Client: The target is a barnase inhibitor from Mycobacteriales: MNKSVAVDLGGMSTTAQLHAALSAVFGFPHFYGGNYPALVDCWSSLRYPDDQMSELVLDSLEDCVELRVAGAGSCSEDVLHTLLSAVTAVNHRAKLNGLDDVILVELTDSR

The starting antibody Fv, numbered sequentially along each chain, is: VH: QVQLVQSGAEVKKPGASVKVSCKASGYTSDTDFVHWVRQAPGQGLEWMGYILPFIPFTKYNEKFKGKATMTSDTSASTAYMELSSLRSDDTAVYYCARERMGKPGLQYWGQGTTVTVSS VL: DIVMTQSPSTLSASVGDRVTITCKASQSIRTRLAWYQQKPGKAPKLLISDVSTLASGVPSRFSGSGSGTEFTLTISSLQPDDFATYFCQQNLFGQLTFGQGTKLEIK

Here is the predicted structure of the unmutated complex.
Amino acid sequence: MNKSVAVDLGGMSTTAQLHAALSAVFGFPHFYGGNYPALVDCWSSLRYPDDQMSELVLDSLEDCVELRVAGAGSCSEDVLHTLLSAVTAVNHRAKLNGLDDVILVELTDSR
Amino acid sequence: QVQLVQSGAEVKKPGASVKVSCKASGYTSDTDFVHWVRQAPGQGLEWMGYILPFIPFTKYNEKFKGKATMTSDTSASTAYMELSSLRSDDTAVYYCARERMGKPGLQYWGQGTTVTVSS
Amino acid sequence: DIVMTQSPSTLSASVGDRVTITCKASQSIRTRLAWYQQKPGKAPKLLISDVSTLASGVPSRFSGSGSGTEFTLTISSLQPDDFATYFCQQNLFGQLTFGQGTKLEIK
Repeated sequence: MNKSVAVDLGGMSTTAQLHAALSAVFGFPHFYGGNYPALVDCWSSLRYPDDQMSELVLDSLEDCVELRVAGAGSCSEDVLHTLLSAVTAVNHRAKLNGLDDVILVELTDSR
Repeated sequence: QVQLVQSGAEVKKPGASVKVSCKASGYTSDTDFVHWVRQAPGQGLEWMGYILPFIPFTKYNEKFKGKATMTSDTSASTAYMELSSLRSDDTAVYYCARERMGKPGLQYWGQGTTVTVSS
Repeated sequence: DIVMTQSPSTLSASVGDRVTITCKASQSIRTRLAWYQQKPGKAPKLLISDVSTLASGVPSRFSGSGSGTEFTLTISSLQPDDFATYFCQQNLFGQLTFGQGTKLEIK
């Protein structure tokens, strides 16, 4: 079954804030370094619970995260770019393995 | 380089509530995790949960859900932990501690707040 | 839930002794283990993070080792200042669990 996750980017000015929020919401390990390669690695492990890279996990290789993103219009360009680039990188890795997208983004600026 | 100062000792009757504060000064980050840890008399350390203030996001030890409520006031650099429906076995020292993302371990601790619940 | 079990509960030793305290996790926590020292009436103090990384200002006589489920804290030459209670703590996913503690008594 797909999982629905919400994140509010409103007022974020640093990628450190983005990484902290995603770490808390997904339950990344506390060794999580708060950087782009670590984010891509943790998200790429969502379908593989034995990797122990996230508390939130998907039940099957066919399931995805529906990521609802608020506040994209009021965060820094670096924050939005980092988020969307990581989603793209994660989904590209899944495609190379013959799988559907891991993360589907929905911008919810209207709430 | 970070100092955590907690509110003073409290003596309460069973059924009351108490709110402990934890004010930070020095070099802090709004991405720091603020943990709460209790220690009953003569006992070990027990993790209660954390708050990530700027979101905010809270994660509770299941044992304390419904008992503890963690909040923050980022403009005052202060975290709060409230205990409701106090019982005598809530008598303990309550610590706040800060952990920086990417540097695991509770490096900065408050002095502790003694809460005594007696009838 | 990940249960952390320390042994021994109480340890008596003399100044200059080598002391070892053991911590066992109920499931693999990889290297996500910290050690704390607590003296009576004081807040805990971080000694070691990530199994073996000494915190700032911690003397080099303290060391840690282990991985997976079994971990040790070693004090190579016990000093009078080392009389305290020691706690291990796992932090694999940010839900923390402490061991029950080991009281180190100096003879």

Consultant: Every structure and binding effect discussed here is computed, not measured.

Client: Does the design with light-chain S28->E and F93->S gain or lose affinity relative to the start?

Consultant: It is predicted to lose a great deal. Light-chain F93 originally rests against target P29, Q52, S54 and E55, while light-chain S28 only grazes target Q52. The variant cannot be placed reliably on the target. Losing the aromatic ring is a plausible cause, but either substitution could be responsible.

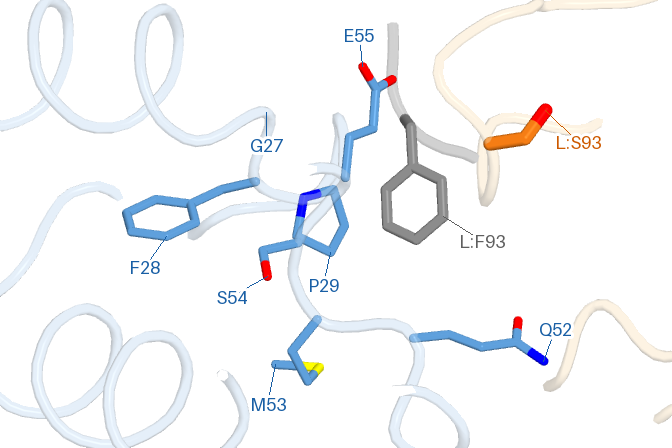
Light-chain F93->S, with the old side chain gray, the new one orange, and target residues including P29, Q52, S54 and E55 blue. Each close-up shows one of several predicted models, with close polar atoms joined by dashes; the text follows the consensus of the predictions, so the two can differ.

Client: Can I order heavy-chain P104->S without worrying about losing binding?

Consultant: No, binding is predicted to drop. This CDR-H3 proline only brushes target H30, and the serine design has no dependable bound structure. Proline restricts the backbone, so it may matter for the loop's shape.

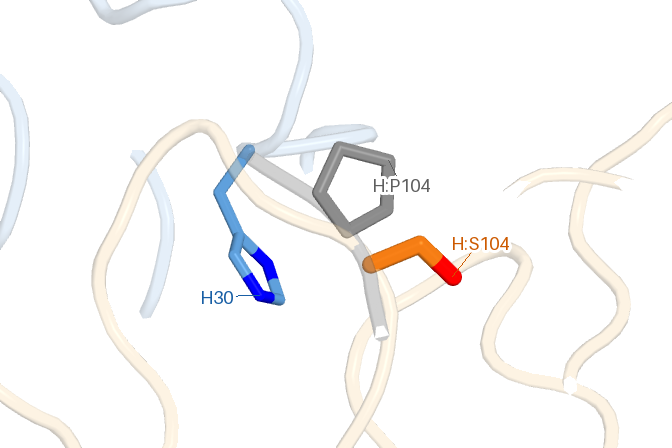
Heavy-chain P104->S beside target H30.

Client: Does heavy-chain I55->N sacrifice binding strength?

Consultant: No, predicted strength improves, making this the best design so far. In CDR-H2, isoleucine lies against target A21, whereas asparagine hydrogen-bonds to the backbone of target D8. An amide probably suits a position within reach of that polar backbone. Light-chain S28 and F93 also gain backbone hydrogen bonds to target Q52 and H30, respectively.

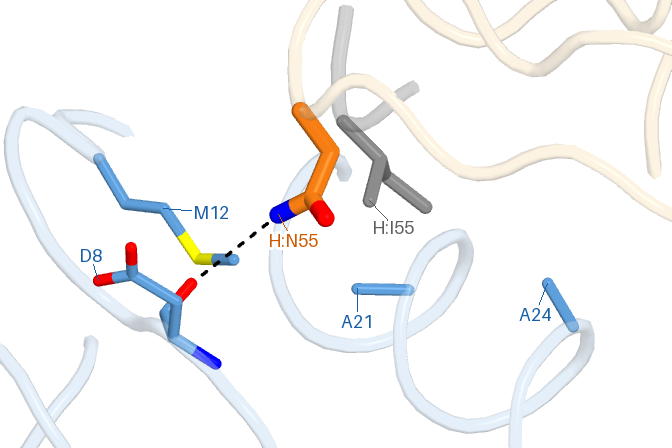
Heavy-chain I55->N with target D8, M12, A21 and A24.

Client: What happens to binding with heavy-chain T31->L and P104->H?

Consultant: It is expected to fall sharply. Heavy-chain T31 sits against target helix residues A16, Q17 and A20, and heavy-chain P104 against target H30. No trustworthy complex emerges afterward. Either larger side chain might crowd its site, but their effects cannot be separated.

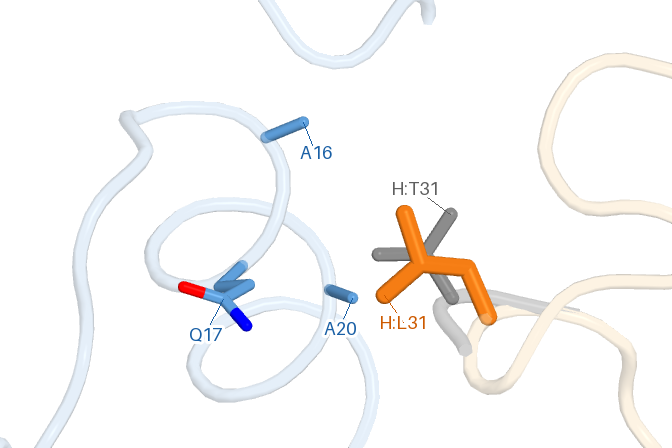
Heavy-chain T31->L with target A16, Q17 and A20.

Client: Is light-chain G94->Q better, worse or the same as the best design so far?

Consultant: About the same in predicted binding, so it is not kept. The CDR-L3 glycine hardly reaches target F28 and H30. Glutamine touches target G27 and hydrogen-bonds to target S23 and the F28 backbone. Losses elsewhere, including the bond from heavy-chain N55 to target D8, may offset that.

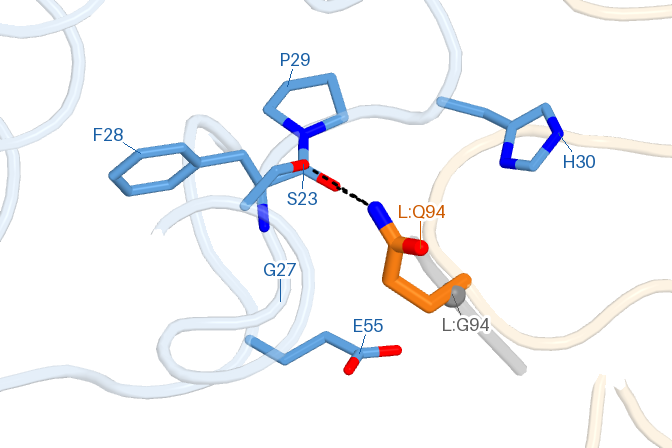
Light-chain G94->Q with target S23, G27, F28 and H30.

Client: Does light-chain G94->S gain or lose affinity?

Consultant: Neither, by prediction, so glycine stays. Serine adds a hydrogen bond to target E55, but light-chain S28 loses its bond to target Q52, which may make an even trade.

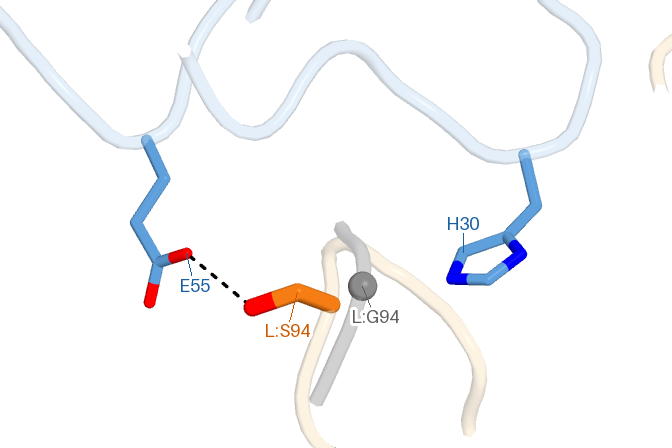
Light-chain G94->S with target H30 and E55.

Client: Can I order light-chain R32->G without risking binding?

Consultant: Yes, binding is predicted to improve greatly, and the substitution is carried forward. The CDR-L1 arginine leans on target F31, while glycine just grazes target H30. Light-chain R30 now covers target F31, and light-chain D50 and L92 hydrogen-bond to target H30, which loses its bonds to heavy-chain E99 and light-chain F93. Removing the bulky side chain apparently lets the light chain settle better around this target loop.

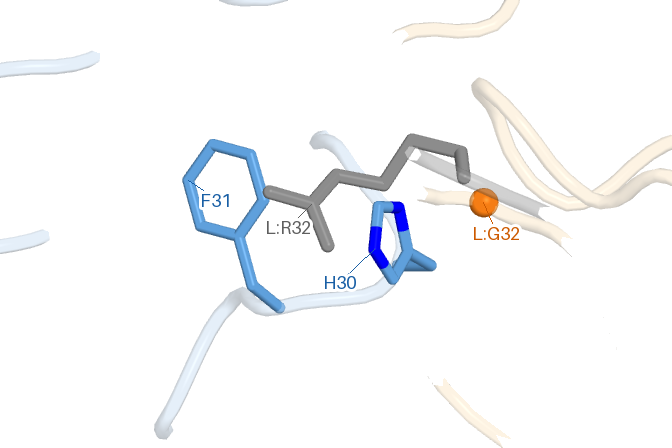
Light-chain R32->G with target H30 and F31.

Client: Do heavy-chain L52->V and M101->L sacrifice binding strength?

Consultant: Yes, much of the predicted strength is lost. Heavy-chain L52 meets target A20, and heavy-chain M101 lies among target H19, A20, Y32 and G34. The variant's placement is uncertain. Valine may be too short, or branched leucine may fit poorly where flexible methionine lies.

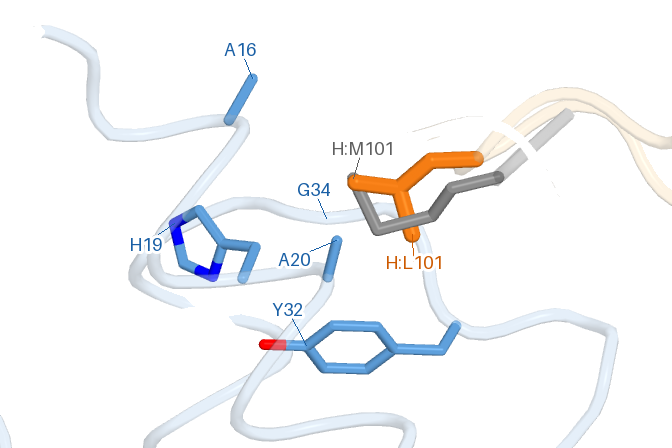
Heavy-chain M101->L with target H19, A20, Y32 and G34.

Client: What happens to binding with heavy-chain L52->R?

Consultant: It goes down steeply in the prediction. Leucine's contact with target A20 gives way to a complex too uncertain to interpret. A long, charged side chain probably suits this alanine-rich helix face badly, since methyl groups cannot compensate for burying a charge.

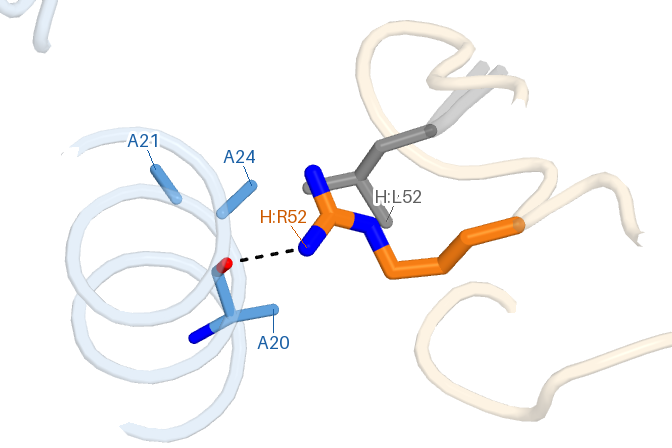
Heavy-chain L52->R with target A20, A21 and A24.

Client: Is heavy-chain F57->L with light-chain R30->E better, worse or the same?

Consultant: Far worse in computed binding. Heavy-chain position 57 shifts from target A24 and V25 to A21 and V25. Light-chain R30 lies against target F31 and Q52 and hydrogen-bonds to the target backbone at D51 and Q52, while glutamate keeps only faint contact. Glutamate cannot donate hydrogen bonds to carbonyls as arginine does, which may explain the drop, though the lost ring could contribute too.

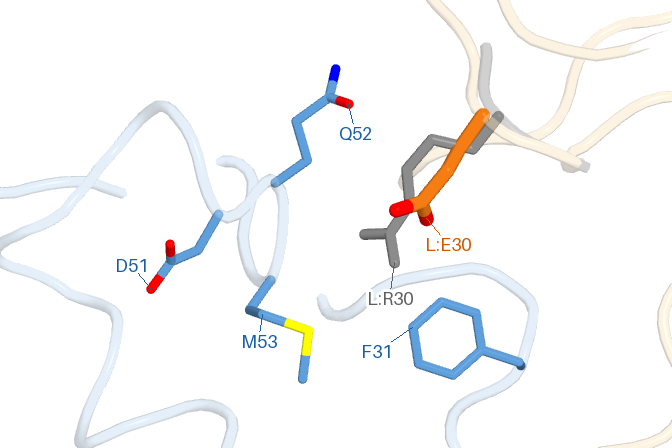
Light-chain R30->E with target F31, D51 and Q52.

Client: Does heavy-chain Y50->F with light-chain G94->Q gain or lose affinity?

Consultant: It gains predicted affinity and becomes the best design so far. Either ring at heavy-chain position 50 rests on target A24. Light-chain G94 has no steady contact, whereas glutamine touches target G27 and hydrogen-bonds to target S23, the F28 backbone and, through its own backbone, E55. Glutamine alone makes little difference in the earlier design, so removing the hydroxyl may matter, but this pair cannot establish that.

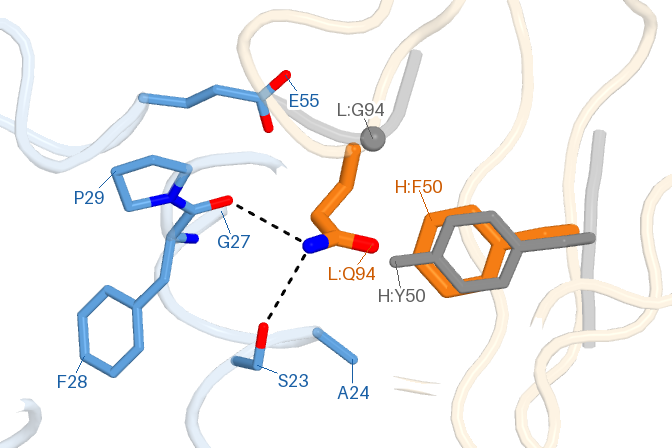
Light-chain G94->Q and heavy-chain Y50->F with target S23, A24, G27, F28 and E55.

Client: Can I order light-chain Q94->N and Q95->R without losing binding?

Consultant: Yes, binding is expected to improve, and both are kept. The shorter light-chain N94 exchanges glutamine's contacts for hydrogen bonds to the target backbone at S23 and A24. Light-chain position 95 still lies against target E55, but a salt bridge replaces its backbone hydrogen bond. Charge pairing and the shorter amide's fit could each contribute.

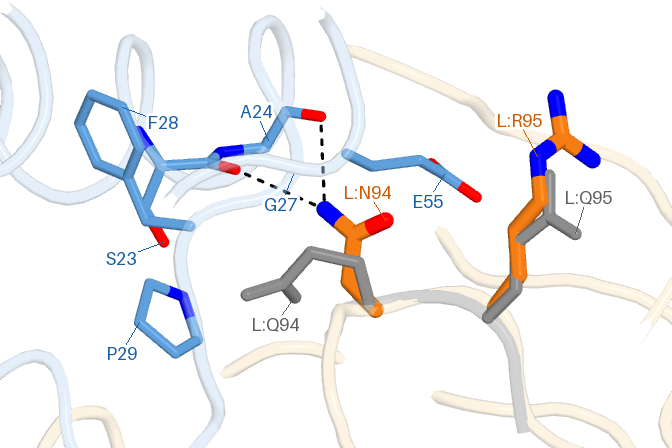
Light-chain Q94->N and Q95->R with target S23, A24 and E55.

Client: Do heavy-chain P104->Q and light-chain F93->L sacrifice binding strength?

Consultant: Yes, modelled strength declines. Glutamine preserves proline's contact with target H30. Leucine retains target S54 and E55 but trades G27 and Q52 for P29, and light-chain N94 loses its bond to target A24. A looser heavy-chain loop, a smaller light-chain contact surface, or both could be responsible.

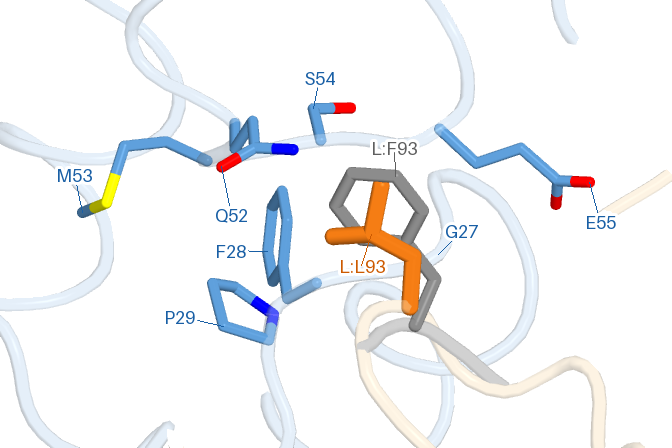
Light-chain F93->L with target G27, P29, Q52, S54 and E55.

Client: What happens to binding with heavy-chain F50->Y?

Consultant: It is predicted to fall a long way. Tyrosine still meets target A24, and heavy-chain F54 gains contact with target A20. However, heavy-chain L52 leaves target A21, light-chain N94 loses its bond to target A24, and light-chain R95 packs less closely with target E55. This isolates a preference for phenylalanine here, perhaps because the hydroxyl disturbs a snug, nonpolar junction.

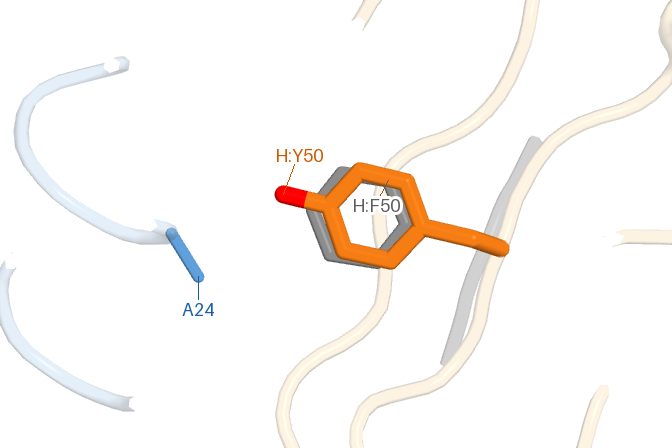
Heavy-chain F50->Y beside target A24.

Client: Is light-chain L92->V better, worse or the same as the best design so far?

Consultant: Worse, by prediction. Leucine's backbone hydrogen-bonds to the backbone of target H30, whereas valine only skims target F28, P29 and H30. Light-chain N91 picks up a bond to target H30, and light-chain N94 swaps target A24 for F28. Valine branches close to the backbone, which may nudge CDR-L3 out of position.

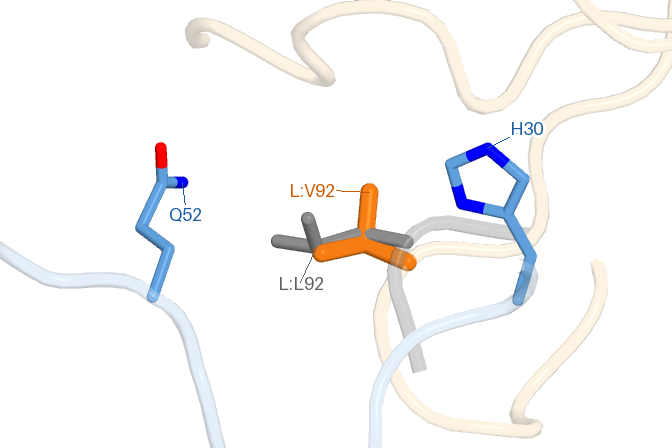
Light-chain L92->V with target H30 and Q52.

Client: Which design ranks highest overall?

Consultant: The one with heavy-chain Y50->F and I55->N and light-chain R32->G, G94->N and Q95->R, which is predicted to bind far better than the start: VH: QVQLVQSGAEVKKPGASVKVSCKASGYTSDTDFVHWVRQAPGQGLEWMGFILPFNPFTKYNEKFKGKATMTSDTSASTAYMELSSLRSDDTAVYYCARERMGKPGLQYWGQGTTVTVSS VL: DIVMTQSPSTLSASVGDRVTITCKASQSIRTGLAWYQQKPGKAPKLLISDVSTLASGVPSRFSGSGSGTEFTLTISSLQPDDFATYFCQQNLFNRLTFGQGTKLEIK

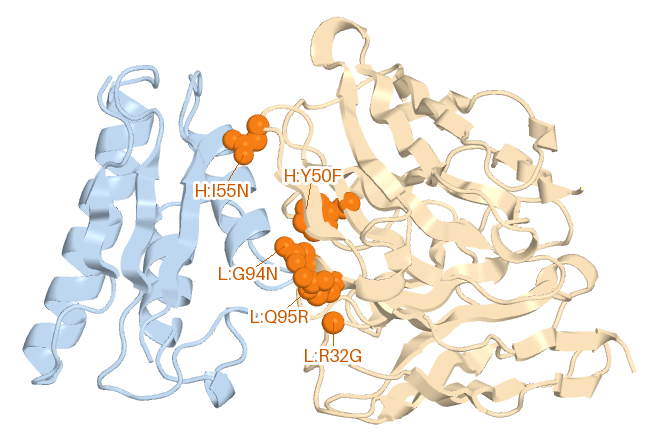
The whole final complex, with the target pale blue, the binder pale orange, and side chains that differ from the start as orange spheres.

Client: What does this target want from a binder?

Consultant: The predictions favor nonpolar cover over target A20, A21, A24 and V25, supplied by heavy-chain F33, F50, L52, F57 and M101. Beside that patch, they favor an amide at heavy-chain position 55, reaching the backbone of target D8.

Around the target's loops, they favor glycine at light-chain position 32, with light-chain L92 and heavy-chain P104 meeting target H30. The best design also has light-chain R30 and N94 bonding to the target backbone, an aromatic light-chain F93, and a positive light-chain R95 against target E55. Support for those residues, and for heavy-chain T31, F57 and M101, comes from contacts and paired substitutions only.

Single substitutions argue against arginine at heavy-chain 52 or light-chain 32, tyrosine at heavy-chain 50, serine at heavy-chain 104 and valine at light-chain 92. An added hydrogen bond does not by itself promise better predicted binding, so weigh it against the contacts lost elsewhere.